Scientist: Our target is a bacterial GIY-YIG domain-containing protein, and the site is a mostly helical surface with adjoining loops. The binder is a nanobody.

Target: MASAPSSQTWFVYLLECENGRLYTGITPDLAERFRKHATGKGAMFTRLNKPSRMIAAKPCADRSEAGKLERTIKGLTPLQKRWMAAQWPMQHSLPSIASQTA

Starting binder: EVQLVESGGGLVKPGGSLRLSCAASGFHIRTIAIFWFRQAPGKEREFVSAILPGGFTFYADSVKGRFTISRDNAKNSLYLQMNSLRAEDTAVYYCVTDSIGQKDDKEYWGQGTLVTVSS

Here is the predicted structure of the unmutated complex.
Amino acid sequence: MASAPSSQTWFVYLLECENGRLYTGITPDLAERFRKHATGKGAMFTRLNKPSRMIAAKPCADRSEAGKLERTIKGLTPLQKRWMAAQWPMQHSLPSIASQTA
Amino acid sequence: EVQLVESGGGLVKPGGSLRLSCAASGFHIRTIAIFWFRQAPGKEREFVSAILPGGFTFYADSVKGRFTISRDNAKNSLYLQMNSLRAEDTAVYYCVTDSIGQKDDKEYWGQGTLVTVSS
Repeated sequence: MASAPSSQTWFVYLLECENGRLYTGITPDLAERFRKHATGKGAMFTRLNKPSRMIAAKPCADRSEAGKLERTIKGLTPLQKRWMAAQWPMQHSLPSIASQTA
Repeated sequence: EVQLVESGGGLVKPGGSLRLSCAASGFHIRTIAIFWFRQAPGKEREFVSAILPGGFTFYADSVKGRFTISRDNAKNSLYLQMNSLRAEDTAVYYCVTDSIGQKDDKEYWGQGTLVTVSS
């Protein structure tokens, strides 16, 4: 009956790289995922394109919902990704290179 | 041959409702992401709402709870139901996409429909 602790919020996020290119991903932990991207342990894309900041994130009920949304977002044009992500609820206090210097 | 045509705009009092339509021709709206944007006089275009191929919908914070986006694949049309209208909703409303399956990097904008919310 108390199965709520097994449920974990997942996020779809949009990561902007220093060259302006965009990476779409999912994670249960935005800060840890950004650290992996920033240290070259996240994805080949962000090893080739130095990450700058997460510009937006959207909480999802679970990993399955996040994965479905991620797949849809990856099929969008760069312009559509920015248009849509600008409306996601999380756009402040997201990880960036500047926030990692503390 | 590709066209987006908005309609349904007009003059309405605060608190009123309007339903905008966007008729698409030359491509099918079922398989693309399609957006509503608006532009108030003297302001930049701003995102209003989007519907994606998987059925996901998104709304600008300023319209959430008041506006509802939908589409009718049989009529190849996109709709925006606007309720509880406010003066700040006054704008020309556009439907827009840049992904119709041709990968030509071209943005497709309708000519817009004017919504005026005034006493």

How do they meet?

Colleague: Every structure and outcome here reflects a prediction model's reading of the interface, not an experiment. Numbering is sequential along each chain, with no antibody scheme.

The binder's Phe35, Phe37 and Val96 gather around target Trp83. In CDR2, Leu52, Phe56 and Phe58 cover target Lys58, Lys68, Leu69, Thr72 and Met84, while CDR3 reaches target Thr77, Leu79 and Gln80. Each variant is built on the incumbent, the best design so far, and its replacements carry forward only if it is favored.

Scientist: Take Asp98→Gly + Glu107→Tyr, in CDR3. Asp98 hydrogen-bonds to target Thr77 and Gln80, and both old residues touch Leu79. What happens?

Colleague: The variant is strongly favored by the calculation and becomes the incumbent. Gly98 only grazes target Gln80, but Tyr107 hydrogen-bonds to Thr77 and lies against Leu79 and Trp83. The backbone of binder Pro53 also bonds to target Thr72. An aromatic ring probably suits this hydrophobic patch better than an acid, though either replacement could be responsible.

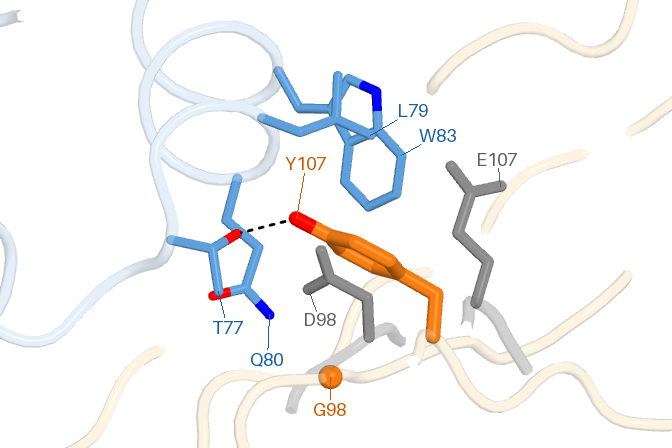
Asp98→Gly + Glu107→Tyr, with old side chains gray, new ones orange, and target Thr77, Leu79, Gln80 and Trp83 blue. These views use one predicted model apiece and draw its polar contacts as dashes; the text follows the consensus of the predictions, so the two can differ.

Scientist: And Ser99→Arg + Gly101→Arg, also in CDR3? Ser99 brushes target Gly75, Thr77 and Gln80; Gly101 has no steady contact.

Colleague: This is favored, and both are kept. Arg99 hydrogen-bonds to the target backbone at Gly75 and Leu76, rests on Thr77, and bonds to Gln80 through its own backbone. Arg101 finds no partner. Binder Phe35 and Ala50 gain target Met84, and binder Thr97 gains a backbone bond to Gln80, although the Pro53 and Tyr107 hydrogen bonds disappear. Arginine's reach toward backbone carbonyls plausibly helps.

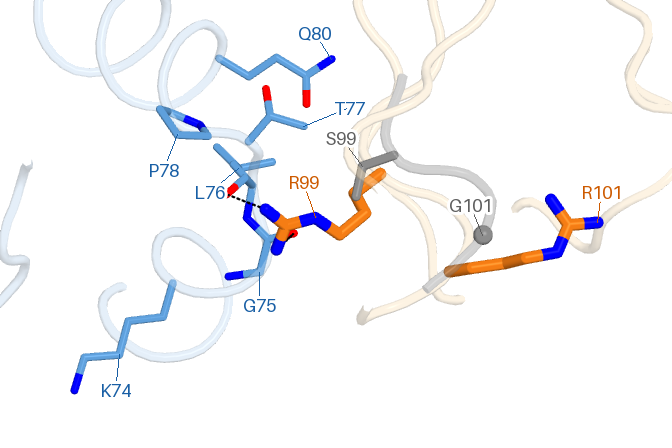
Ser99→Arg + Gly101→Arg beside target Gly75, Leu76, Thr77 and Gln80.

Scientist: What about Phe35→Leu + Tyr107→Gln? Phe35, in CDR1, touches target Gln80, Trp83 and Met84, and Tyr107 now touches Trp83.

Colleague: That is strongly disfavored. Leu35 only skims target Leu76 and Gln80, while Gln107 hydrogen-bonds to Thr77 and Gln80. Binder Val96 loses Trp83, and Arg99 approaches the like charge of target Lys81. New hydrogen bonds apparently cannot make up for lost aromatic packing.

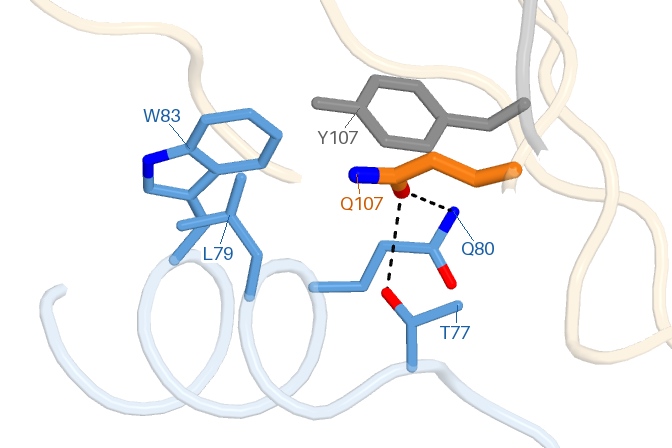
Tyr107→Gln with target Thr77, Leu79, Gln80 and Trp83.

Scientist: Consider His28→Thr + Pro53→Thr. His28 in CDR1 has no stable contact, and Pro53 in CDR2 rests on target Thr72.

Colleague: The calculation favors it, making it the incumbent. Thr28 stays unengaged and Thr53 has only a glancing contact with Thr72, so the contacts don't explain the gain.

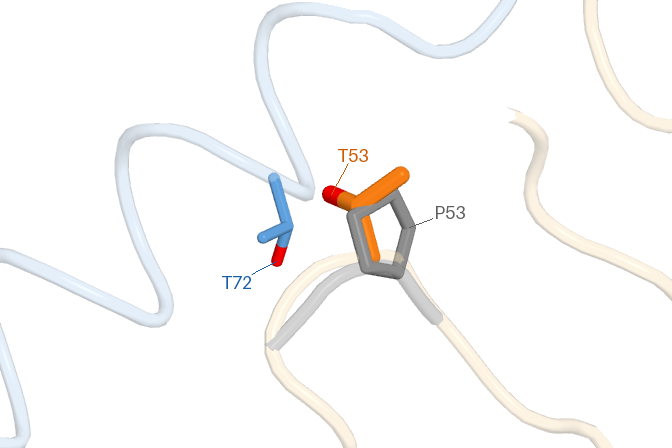
Pro53→Thr next to target Thr72.

Scientist: How does Thr97→Tyr + Gly98→Tyr fare? In CDR3, Thr97's backbone bonds to target Gln80, which Gly98 grazes.

Colleague: It is strongly disfavored, and the model cannot place the binder with confidence. Two large rings may not fit so close to Gln80.

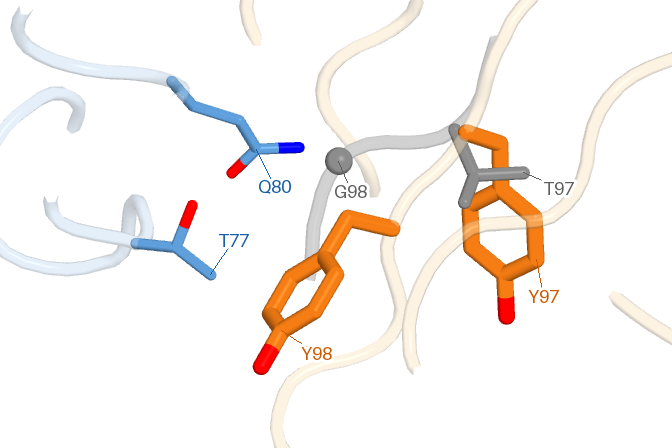
Thr97→Tyr + Gly98→Tyr near target Thr77 and Gln80.

Scientist: And Val96→Phe + Arg99→Tyr? Val96 in CDR3 touches target Trp83, while Arg99 bonds to Leu76's backbone and rests on Thr77.

Colleague: The pair is strongly disfavored, with no dependable arrangement predicted. Phenylalanine might crowd Trp83, and tyrosine probably cannot reproduce arginine's hydrogen bonding.

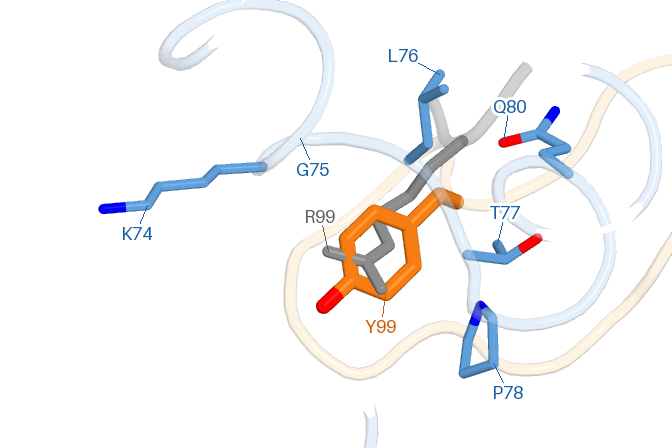
Arg99→Tyr beside target Gly75, Leu76 and Thr77.

Scientist: What of Arg99→Thr + Tyr107→Arg? The old arginine engages target Leu76 and Thr77, and the tyrosine Trp83.

Colleague: The calculation strongly disfavors it and leaves the complex uncertain. Threonine is probably too short to reach the target loop, while Arg107 would bring charge to a hydrophobic patch.

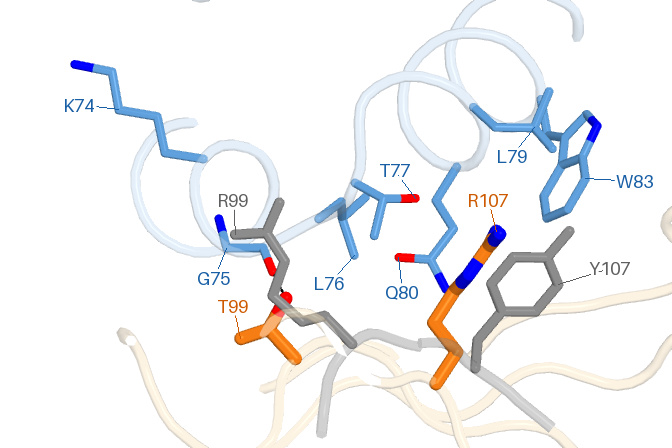
Arg99→Thr + Tyr107→Arg with target Leu76, Thr77, Leu79 and Trp83.

Scientist: Take Asp105→Tyr + Tyr107→Met. Asp105, in CDR3, lies against target Thr77, and Tyr107 against Trp83.

Colleague: This is strongly disfavored. Tyr105 touches target Thr77 and Pro78, and Met107 reaches Leu79, Gln80 and Trp83. However, binder Phe35 loses Trp83 and Met84, and Ala50 loses Met84. The new contacts seem to come at the expense of central packing.

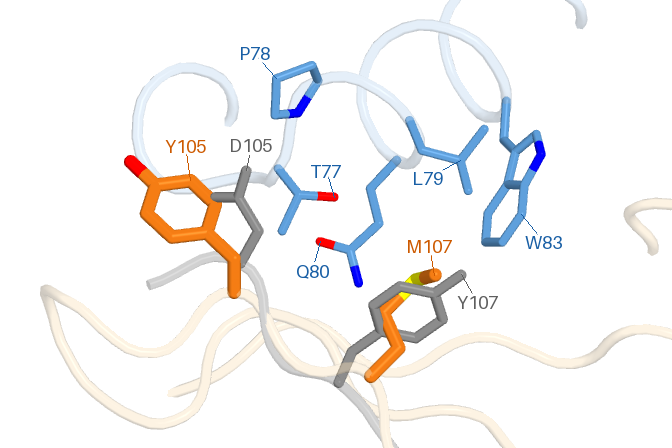
Asp105→Tyr + Tyr107→Met with target Thr77, Pro78, Leu79 and Trp83.

Scientist: And Arg30→Ser + Asp105→Gly? Arg30 in CDR1 has no regular partner; Asp105 touches target Thr77.

Colleague: It is strongly disfavored, and no reliable placement emerges. Glycine might loosen CDR3, or Arg30 might matter indirectly; the contacts cannot say.

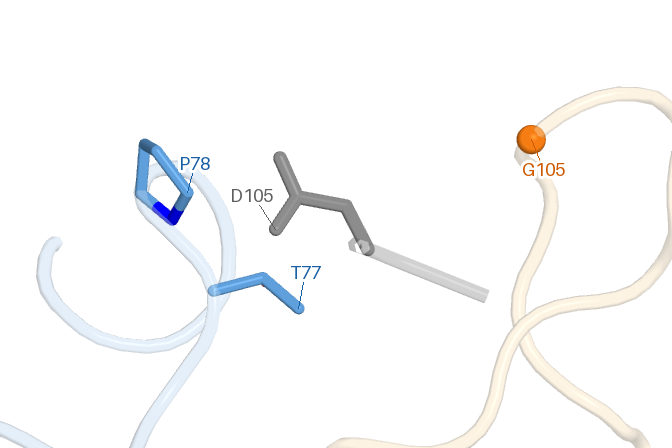
Asp105→Gly laid onto the earlier design's pose, near target Thr77 and Pro78.

Scientist: How about Asp104→Glu + Tyr107→Asp? Asp104 in CDR3 makes no lasting contact, whereas Tyr107 meets target Trp83.

Colleague: Strongly disfavored by the calculation, with the binder's position in doubt. Trading a ring for a small acid beside Trp83 is the likelier cause, though it isn't tested alone.

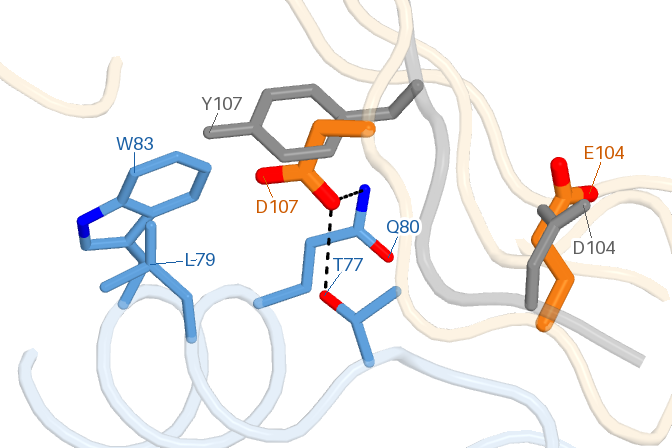
Asp104→Glu + Tyr107→Asp with target Thr77, Leu79, Gln80 and Trp83.

Scientist: What happens with Phe35→Leu + Asp105→Phe? Phe35 sits against target Gln80, Trp83 and Met84, and Asp105 against Thr77.

Colleague: The variant is strongly disfavored and yields no trustworthy complex. Leucine may underfill the central space, which a ring out at binder position 105 is unlikely to repair.

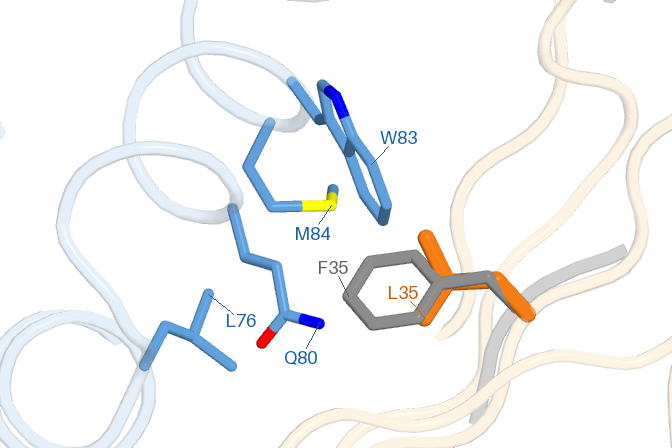
Phe35→Leu laid onto the earlier design's pose, with target Leu76, Gln80, Trp83 and Met84.

Scientist: And Phe35→Leu + Leu52→Ser? Phe35 has those same partners, and Leu52 in CDR2 touches target Thr72.

Colleague: The calculation strongly disfavors this too. Ser52 retains Thr72, but Leu35 meets target Leu76 instead. Binder Phe58 trades target Lys58 for Thr72, Phe56 loses Leu69, Ala50 loses Met84, and Arg99 gains bonds to the target backbone at Lys74 and Gly75. Smaller side chains seem to let the binder slide.

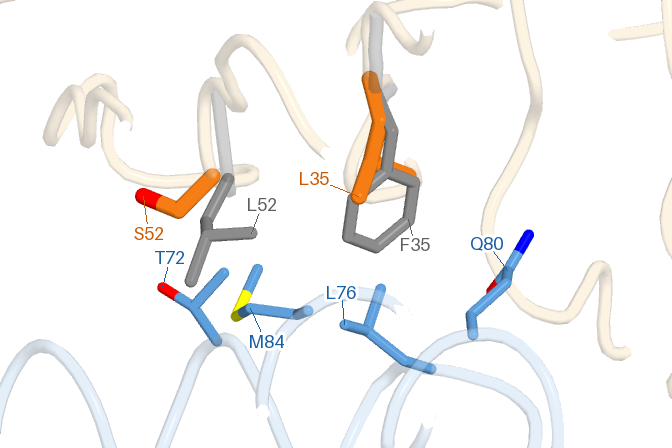
Phe35→Leu + Leu52→Ser, the old binder laid onto the new pose, with target Thr72, Leu76, Gln80 and Met84.

Scientist: Consider Phe58→His + Gly98→Pro. Binder Phe58 spans target Lys58, Leu69, Met84 and Trp88; Gly98 brushes Gln80.

Colleague: It is strongly disfavored, and the model is unsure where the binder sits. Histidine may be too polar for that largely hydrophobic pocket, and proline may distort CDR3.

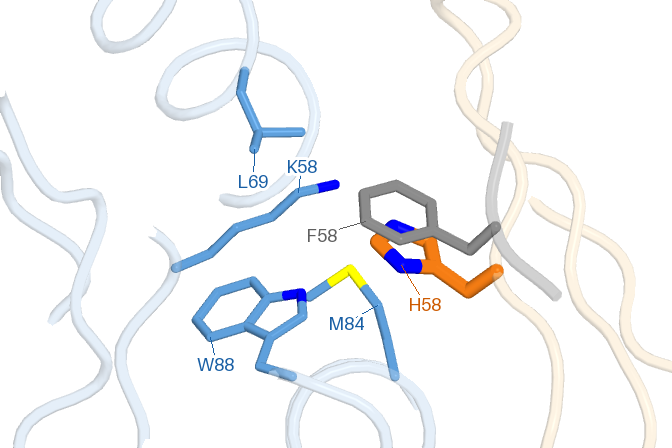
Phe58→His among target Lys58, Leu69, Met84 and Trp88.

Scientist: What about Phe58→Glu + Asp105→Leu, changing the ring in that pocket and the residue on target Thr77?

Colleague: It is disfavored, though less severely. Glu58 forms a salt bridge with target Lys58 and keeps Met84, but not Leu69 or Trp88. Leu105 touches target Thr77 and Pro78. Binder Ile100 and Tyr107 take over from Arg99 against Thr77, while Ala50 loses Met84 and Thr97 its bond to Gln80. The charge pair probably doesn't repay the lost hydrophobic packing.

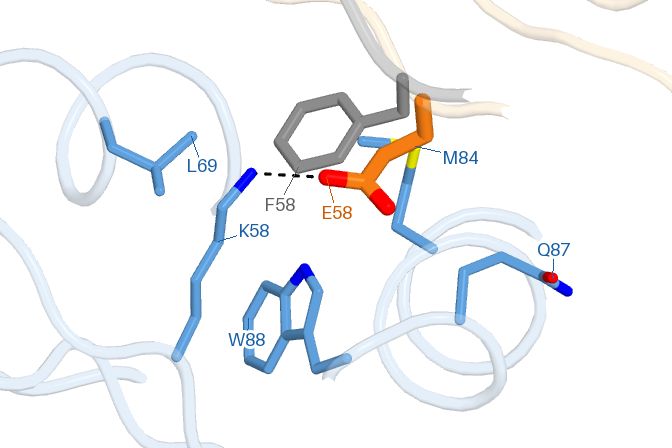
Phe58→Glu among target Lys58, Leu69, Met84 and Trp88.

Scientist: And Phe56→Tyr + Gly98→Glu? Phe56 in CDR2 leans on target Lys68 and Leu69, and Gly98 skims Gln80.

Colleague: Strongly disfavored, without a convincing placement. Binder position 98 may poorly tolerate a side chain, but the added hydroxyl at 56 could also be responsible.

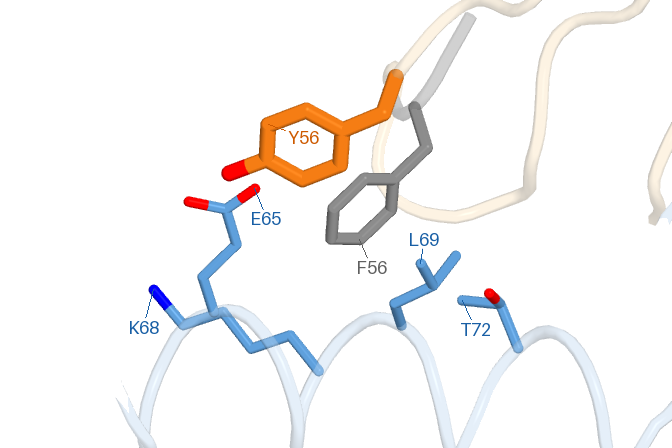
Phe56→Tyr laid onto the earlier design's pose, with target Glu65, Lys68, Leu69 and Thr72.

Scientist: How does Gln102→Gly + Asp105→Ser fare? Gln102 in CDR3 has no steady partner, and Asp105 touches target Thr77.

Colleague: The calculation is about indifferent, so the incumbent stays. Gly102 remains unengaged and Ser105 keeps Thr77. Binder Ile100 and Tyr107 again replace Arg99 against Thr77, and the Ala50 and Thr97 contacts go. Gains and losses may cancel, and the charge at 105 appears dispensable.

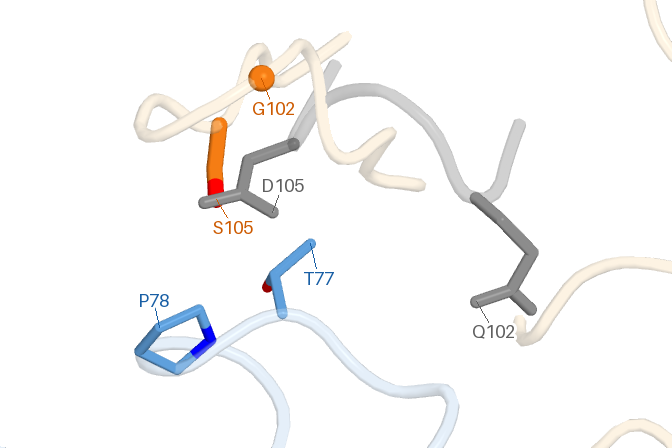
Gln102→Gly + Asp105→Ser with target Thr77 and Pro78.

Scientist: Take Ile34→Met + Lys106→Tyr, in CDR1 and CDR3. Neither old residue consistently touches the target.

Colleague: The variant is favored by the calculation and becomes the incumbent. Neither new residue makes steady contact, so the gain is unexplained. They might help position their binder neighbors, Phe35 and Tyr107.

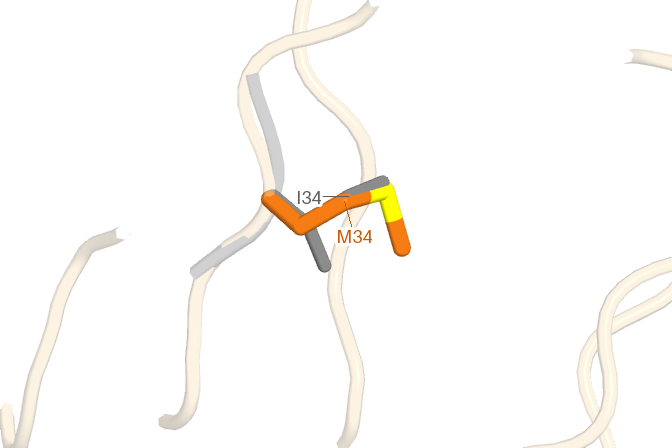
Ile34→Met, with no target residue close enough to draw.

Scientist: And Leu52→Pro + Phe58→Met? Leu52 touches target Thr72, and Phe58 contacts target Lys58, Leu69, Met84 and Trp88.

Colleague: That is strongly disfavored, with no clear binding geometry. Proline could strain CDR2, and flexible methionine may fill the pocket less well than a flat ring.

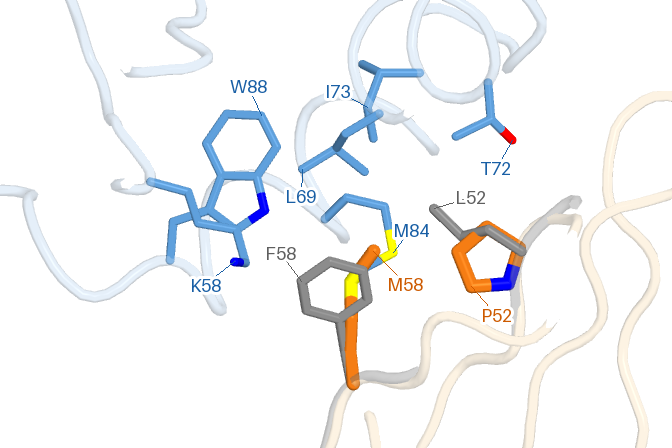
Leu52→Pro + Phe58→Met laid onto the earlier design's pose, with target Leu69, Thr72, Met84 and Trp88.

Scientist: What about Phe35→Leu + Phe58→Tyr? Phe35 meets target Gln80, Trp83 and Met84, and Phe58 occupies the adjoining pocket.

Colleague: The calculation strongly disfavors it and cannot seat the binder confidently. Every variant containing Leu35 fares badly, so Tyr58 is not necessarily at fault.

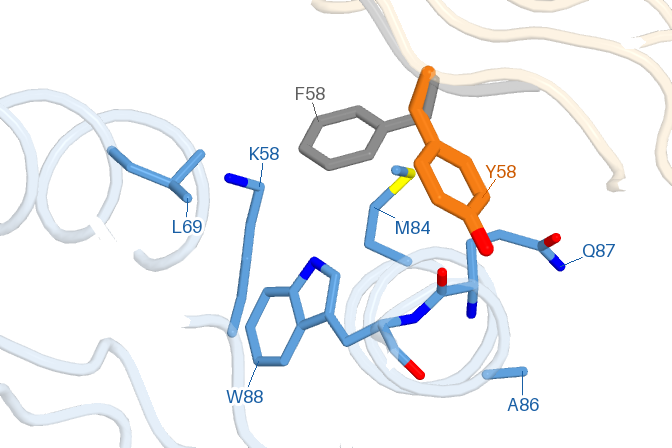
Phe58→Tyr laid onto the earlier design's pose, with target Lys58, Leu69, Met84 and Trp88.

Scientist: Which design comes out best overall?

Colleague: The one carrying His28→Thr + Ile34→Met + Pro53→Thr + Asp98→Gly + Ser99→Arg + Gly101→Arg + Lys106→Tyr + Glu107→Tyr. It is strongly favored over the start, and its interface is confidently predicted.

Final binder: EVQLVESGGGLVKPGGSLRLSCAASGFTIRTIAMFWFRQAPGKEREFVSAILTGGFTFYADSVKGRFTISRDNAKNSLYLQMNSLRAEDTAVYYCVTGRIRQKDDYYYWGQGTLVTVSS

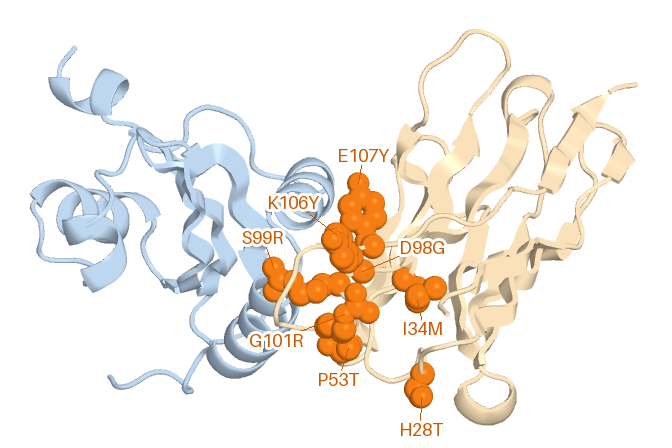
The whole final complex, with the target pale blue, the binder pale orange, and side chains that differ from the start as orange spheres.

Scientist: So what does this target want from a binder?

Colleague: The predictions favor hydrophobic, largely aromatic cover over target Trp83 and Met84. Binder Phe35 touches both; Phe37, Val96, Tyr107 and Trp109 surround the tryptophan, and Ala50 meets the methionine. In CDR2, Phe58 fills the pocket by target Leu69 and Trp88, while Leu52, Thr53 and Phe56 engage the helix around target Thr72.

At the polar edge, they favor a long hydrogen-bond donor, binder Arg99, reaching target Leu76's backbone. They also favor a small residue at binder position 98, flanked by backbone bonds to target Gln80. Position 105 appears to accept aspartate or serine.

They argue against giving up the rings at binder positions 35, 58 and 107, shortening Arg99, or adding bulk at 96 through 98. Since the replacements come in pairs, these individual preferences remain inferences. Still, no variant that gives up one of those rings is favored, even when it gains a hydrogen bond or a salt bridge.